User: The target is a DUF982 domain-containing protein from Rhizobiaceae.

Target sequence: MLINTWSRPVQIELGPSGSRSVNGPFEAMIYLTDLWPNRSGLHFIRARNACKAAVAGRKNPEDARSEFLAAAKEIQDATR

Starting minibinder sequence: SDEDREMARYASRIEELAEEGRFDEAVEVLDEMIEKLGMSDELKFGAYIALIFIVYPIDKEKADELFEYAERKGFKEKAKRERKKMKEEAEN

Co-folded model of the target and the binder:
């Protein structure tokens, strides 16, 4: 099944790079693997695991979206 | 943005090819995406790992080949570390 895109994209703020629109767990994994600013936060760990499971077909993509959204908020809060 | 739309288009094609078992074609499209979007090393490594996570449950031997491909692209230590973590998770 090829519906690994989220019904609503997630906006993330990557500092000076500006805002990015992420449309699914595959794209999310690209940002989460090595670029992510705080790779030790609780929400980061949950999001990486959820998106990894989603791309492998083991988790509902929308559940992974919820975890990724929490991780995106975690980095915003850390930069305030 | 135009870059976000381009990445989404590439991602959809890569996922489609990988799920159909067309792994070499998926790698070609992924490399094209990296080049077209001028991805940093961090994003480039992220792209290889994301593809490997799709491929691993389908064809573990191909996933191992893709880890070796990432090593040849300049990510030797990072790819070895991820490969070890993936195999440990599979054993547990």
């Amino acid at each position: 099944m090829l519906i690994n895109t989220w019904s609503r994209p997630v906006q993330i703020e990557l500092g000076p790079s500006g805002s990015r629109s992420v449309n699914g767990p595959f794209e999310a994994m690209i940002y989460l693997t090595d670029l992510w600013p705080n790779r030790s936060g609780l929400h980061f760990i949950r999001a990486r695991n959820a998106c990894k499971a989603a791309v492998a077909g083991r988790k509902n993509p929308e559940d992974a979206r919820s975890e990724f959204l929490a991780a995106a908020k975690e980095i915003q809060d850390a930069t305030r | 943005s135009d870059e976000d739309r381009e990445m989404a288009r590439y991602a959809s094609r890569i996922e489609e090819l990988a799920e159909e078992g067309r792994f070499d074609e998926a790698v070609e499209v992924l490399d094209e995406m990296i080049e077209k979007l001028g991805m940093s090393d961090e994003l480039k490594f992220g792209a290889y790992i994301a593809l490997i996570f799709i491929v691993y449950p389908i064809d573990k031997e191909k996933a191992d080949e893709l880890f070796e491909y990432a090593e040849r692209k300049g990510f030797k230590e990072k790819a070895k570390r991820e490969r070890k973590k993936m195999k440990e998770e599979a054993e547990n």

Expert: All structures and outcomes here are computed predictions, with no experimental check.

User: The first mutant makes two binder swaps, E16->Y in helix 1 and A50->L in helix 3. E16 has no lasting target contact, while A50 rests against target F26. How would they change engagement?

Expert: They greatly weaken predicted engagement, so the starting binder remains the working design. The mutant cannot be placed reliably on the target. Leucine may be too large beside F26, though the two swaps' effects cannot be separated.

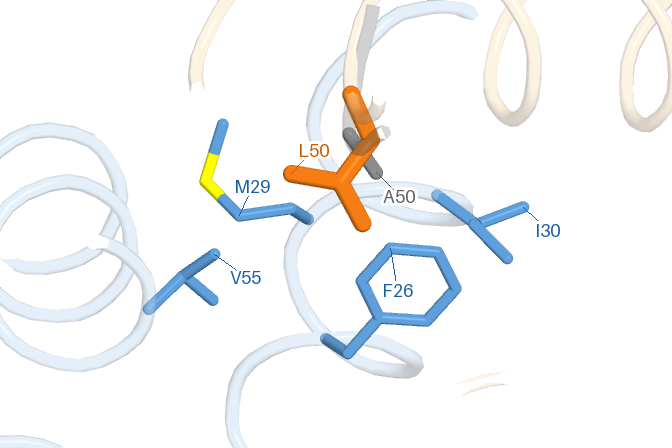
A50->L near target F26, M29, I30 and V55, with the old side chain gray, the new one orange and target residues blue. Dashes in these pictures mark polar contacts in a single prediction; the text counts only contacts that most of the models share.

User: Binder D4, in helix 1, lies against target R20 and S21, with a salt bridge to R20 and a hydrogen bond to the S21 backbone. Would ordering D4->N give me a better binder?

Expert: No, an equivalent one is predicted, so D4 stays. Neutral asparagine still touches S21 but loses both bonds, suggesting that neither is essential.

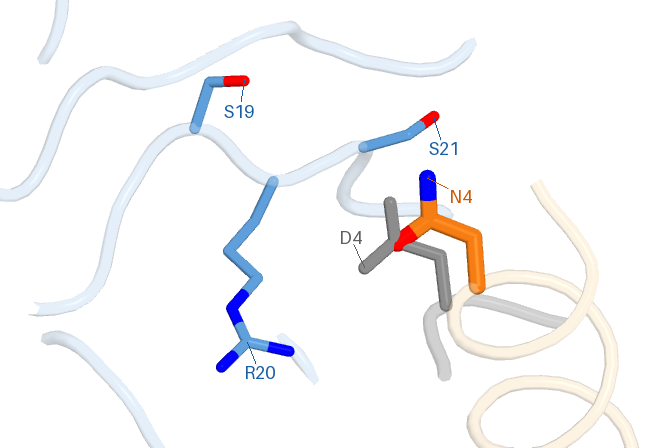
D4->N beside target S19, R20 and S21.

User: Binder G46, in helix 3, grazes target M29, I30 and T33. Does binding survive G46->M intact?

Expert: No, predicted binding weakens sharply, and no dependable bound arrangement emerges. Glycine probably lets the helix approach the target so closely that a long side chain has no room.

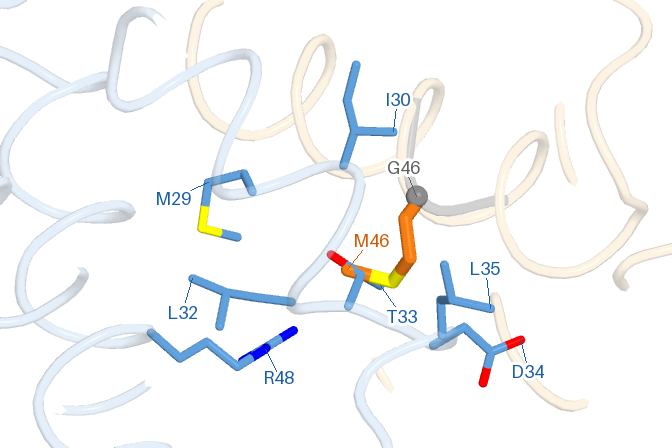
G46->M overlaid on the working design's pose, near target M29, I30 and T33.

User: Next come D4->H and L43->F. Binder D4 meets target R20 and S21, and L43, in helix 3, meets target I30, Y31 and L35. Is the pair expected to enhance or reduce affinity?

Expert: It is expected to reduce affinity greatly. H4 keeps only S21, F43 keeps leucine's partners, and binder E3 loses its salt bridge to R20. Since asparagine is tolerated at position 4, crowding by phenylalanine is plausible, but histidine may contribute.

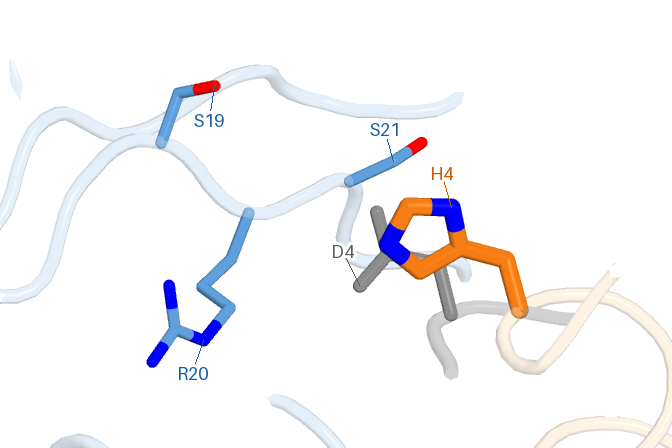
D4->H beside target S19, R20 and S21.

User: In binder helix 3, E42 contacts target D34 and L35, and F45 contacts target T33 and D34. How would E42->M with F45->H change engagement?

Expert: Modelled engagement weakens. M42 keeps both neighbours, while H45 hydrogen-bonds to D34 but leaves T33. The new bond apparently cannot make up for losing the glutamate, the phenylalanine packing, or both.

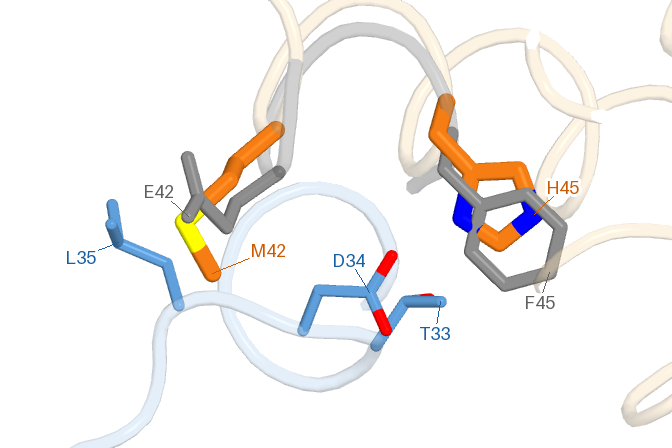
E42->M and F45->H with target T33, D34 and L35.

User: In binder helix 1, A11 sits against target F26 and E27, and E15 against F26. Would ordering A11->D with E15->R give me a better binder?

Expert: No, a worse one is predicted. D11 retains only F26, R15 shifts to target N4 and V55, hydrogen-bonding to the V55 backbone, and binder I14 loses F26. Repulsion between aspartate and E27 may be part of the cost.

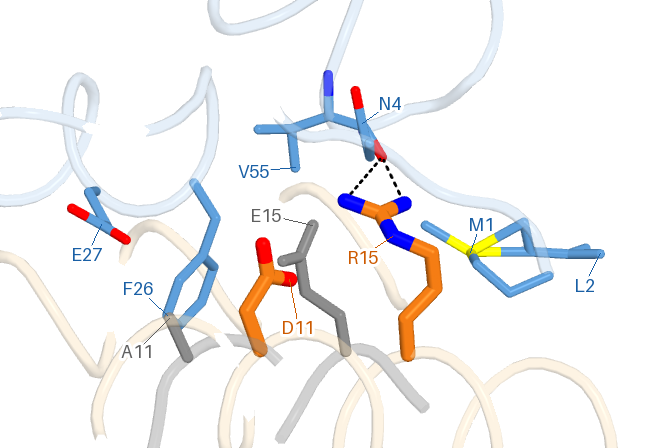
A11->D and E15->R with target N4, F26, E27 and V55.

User: Binder K78, in helix 5, forms a salt bridge with target D34. Does binding survive K78->S together with A11->G, at the alanine facing target F26 and E27?

Expert: No, it is predicted to weaken severely. S78 hardly reaches D34, G11 hardly reaches F26, and binder helix 3 loses some packing against target T33 and I30. The missing salt bridge and glycine's tendency to loosen helices could both matter.

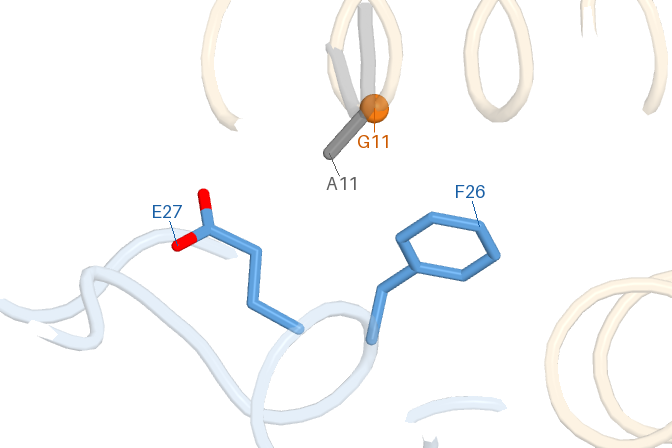
A11->G beside target F26 and E27.

User: Binder A8, in helix 1, just brushes target N23 and E27, while L43 lies against target I30, Y31 and L35. Is A8->H with L43->A expected to enhance or reduce affinity?

Expert: It is expected to enhance affinity, and both swaps enter the working design. H8 reaches target T5, N23 and E27, hydrogen-bonding to E27, while A43 only skims I30 and L35. The gain could come from the new polar contact, relief of crowding at 43, or both.

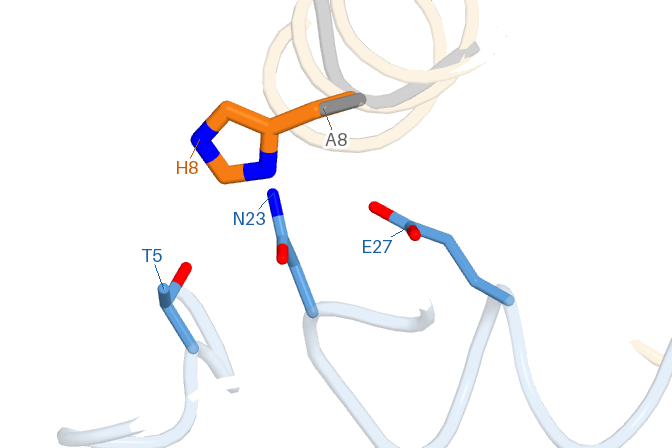
A8->H with target T5, N23 and E27.

User: Binder E42 touches target D34 and L35, and K85, in helix 5, sits near the similarly charged target R48. How would E42->L with K85->H change engagement?

Expert: They weaken predicted engagement. L42 keeps both neighbours, H85 makes no persistent contact, and binder F45 loses D34. Any relief of repulsion seems to be outweighed, perhaps by losing the glutamate.

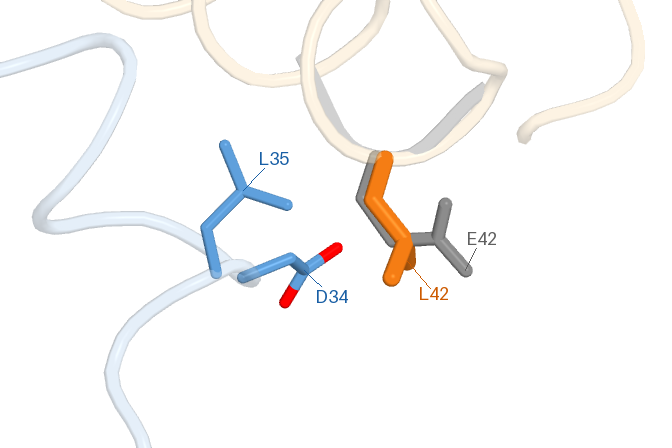
E42->L beside target D34 and L35.

User: Would ordering E42->Y alone, at that same contact with target D34 and L35, give me a better binder?

Expert: No, the prediction is a worse binder. Tyrosine touches the same residues, so the contacts do not explain it. This single swap does suggest that losing glutamate contributes to the earlier setbacks involving position 42.

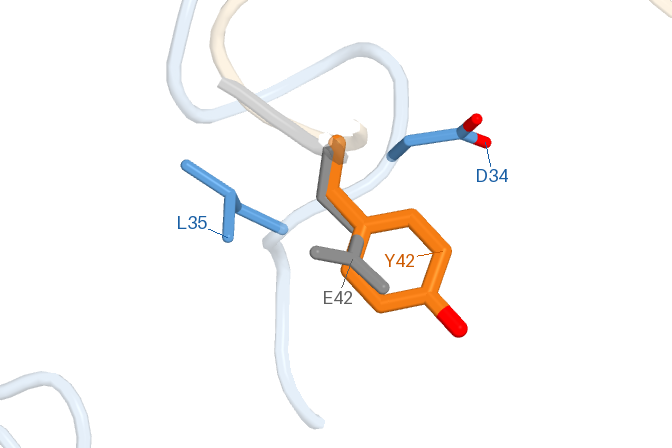
E42->Y beside target D34 and L35.

User: Binder I14, in helix 1, and A50 both lean on target F26. Does binding survive I14->L with A50->Y intact?

Expert: No, modelled binding falls steeply, leaving no trustworthy placement. Both mutants that enlarge A50 behave this way, which points to tight space beside F26, although each carries a second swap.

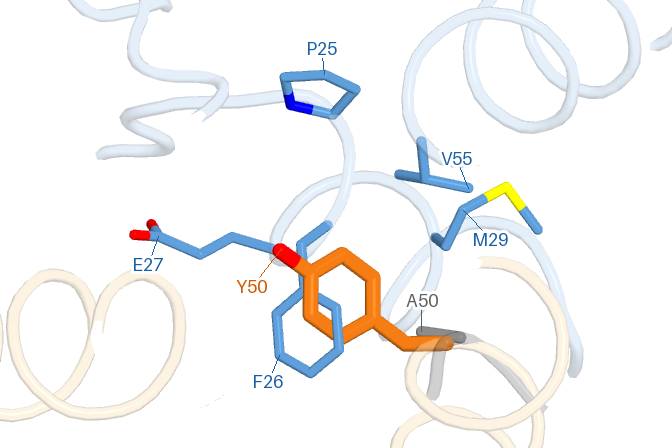
A50->Y overlaid on the working design's pose, near target F26, M29 and V55.

User: Binder S40, in a loop, lightly touches target L35. Is S40->Y expected to enhance or reduce affinity?

Expert: It is expected to reduce it. Tyrosine finds no stable target partner, and binder F45 loses target D34. The ring may disturb the loop, but the contacts leave the cause unclear.

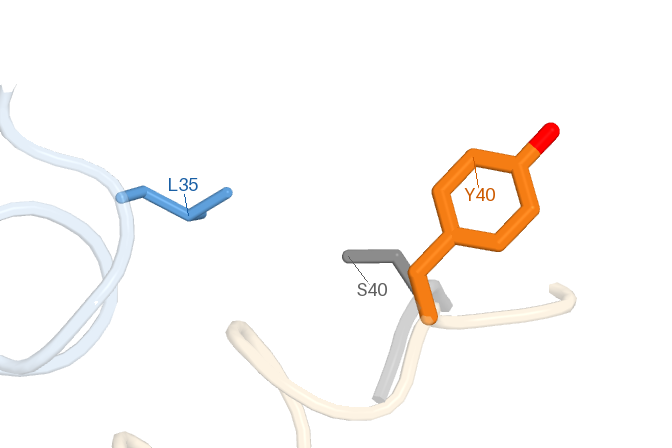
S40->Y near target L35.

User: In binder helix 1, E3 forms a salt bridge with target R20, and I14 touches target F26. How would E3->D with I14->A change engagement?

Expert: Predicted engagement is about unchanged, so neither swap is kept. D3 scarcely reaches R20 and A14 loses contact, while binder L30 now meets F26, possibly compensating.

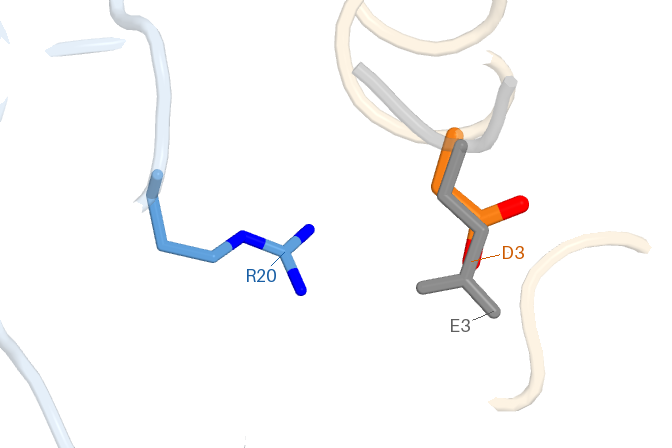
E3->D beside target R20.

User: In binder helix 3, A47 rests on target I30, and E42 on target D34 and L35. Would ordering E42->R with A47->Y give me a better binder?

Expert: No, a much worse one is predicted. Both positions keep their partners, but binder E3 loses its salt bridge to target R20, and D4 parts from target S21. Tyrosine may wedge the surfaces apart, and the charge reversal may add to the cost.

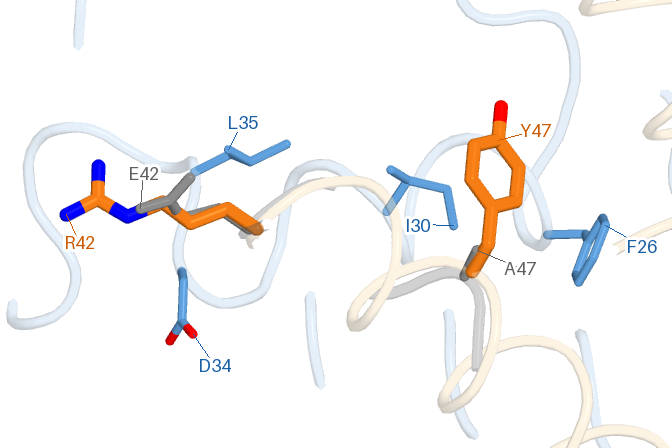
E42->R and A47->Y with target F26, I30, D34 and L35.

User: Binder I54, in helix 3, presses against target F26 and V55. Does binding survive I54->T intact?

Expert: Yes, and it is predicted to improve, so T54 joins the working design. Threonine only grazes those residues, while binder L51 now reaches F26. The smaller side chain may let that ring settle better against the helix. Binder F45 loses target D34 here too, so that contact appears dispensable.

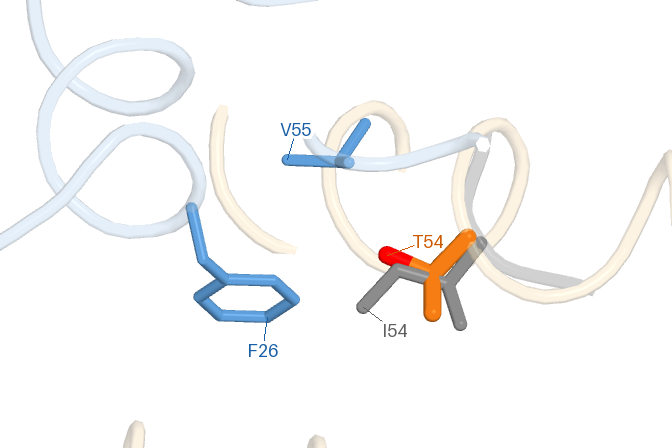
I54->T beside target F26 and V55.

User: Binder E15, in helix 1, and L51, in helix 3, both touch target F26. Is E15->Q with L51->A expected to enhance or reduce affinity?

Expert: It is expected to do neither, so the working design stands. Both positions still touch F26. Q15 hydrogen-bonds to target N4 and binder H8 to target T5, but binder M7 loses target I30 and Y31. These changes may cancel out.

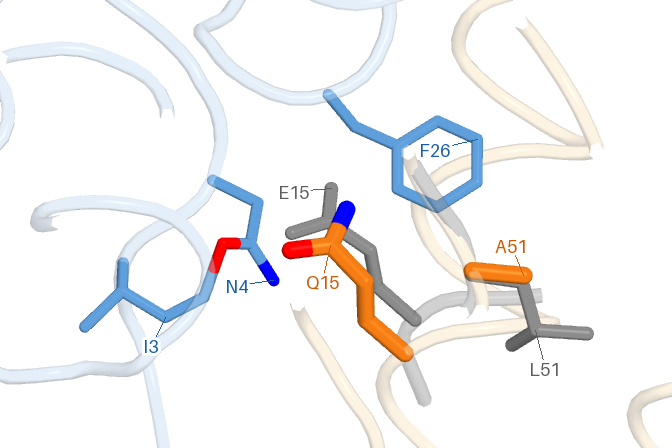
E15->Q and L51->A with target I3, N4 and F26.

User: Which design comes out best overall?

Expert: The one carrying A8->H, L43->A and I54->T. It is predicted to be far better than the starting binder, with a confidently modelled interface.

Final sequence: SDEDREMHRYASRIEELAEEGRFDEAVEVLDEMIEKLGMSDEAKFGAYIALIFTVYPIDKEKADELFEYAERKGFKEKAKRERKKMKEEAEN

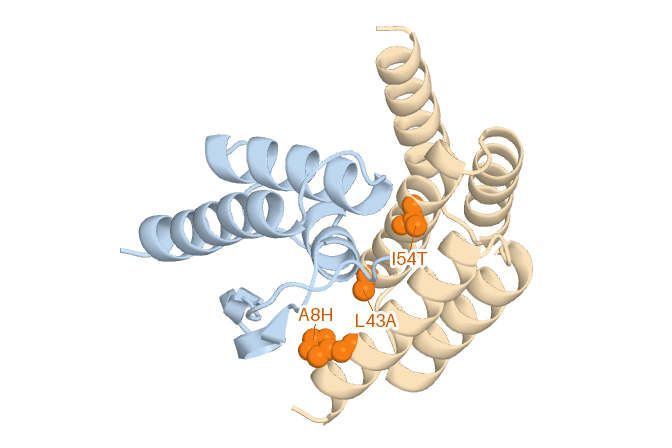
The final complex, with the target pale blue, the binder pale orange and side chains that differ from the start as orange spheres.

User: What does this target want from a binder?

Expert: The predictions favor a close fit of binder helices 1 and 3 over the target's hydrophobic F26, M29 and I30. They favor small residues there: glycine at 46 and, judging from paired swaps, alanine at 11, 47 and 50. Threonine is preferred to isoleucine at 54, as is the combination of alanine at 43 and a histidine at 8 bonding to target E27 over the starting pair. Around target T33, D34 and L35, they favor keeping binder E42 and, less certainly, aromatic F45 and positive K78.

Either salt bridge to target R20 appears individually expendable, and binder positions 14 and 51 accept alanine in the pairs tried. The changes to avoid are added bulk at 46, 47 or 50, tyrosine at 40 or 42, and probably aspartate or glycine at 11.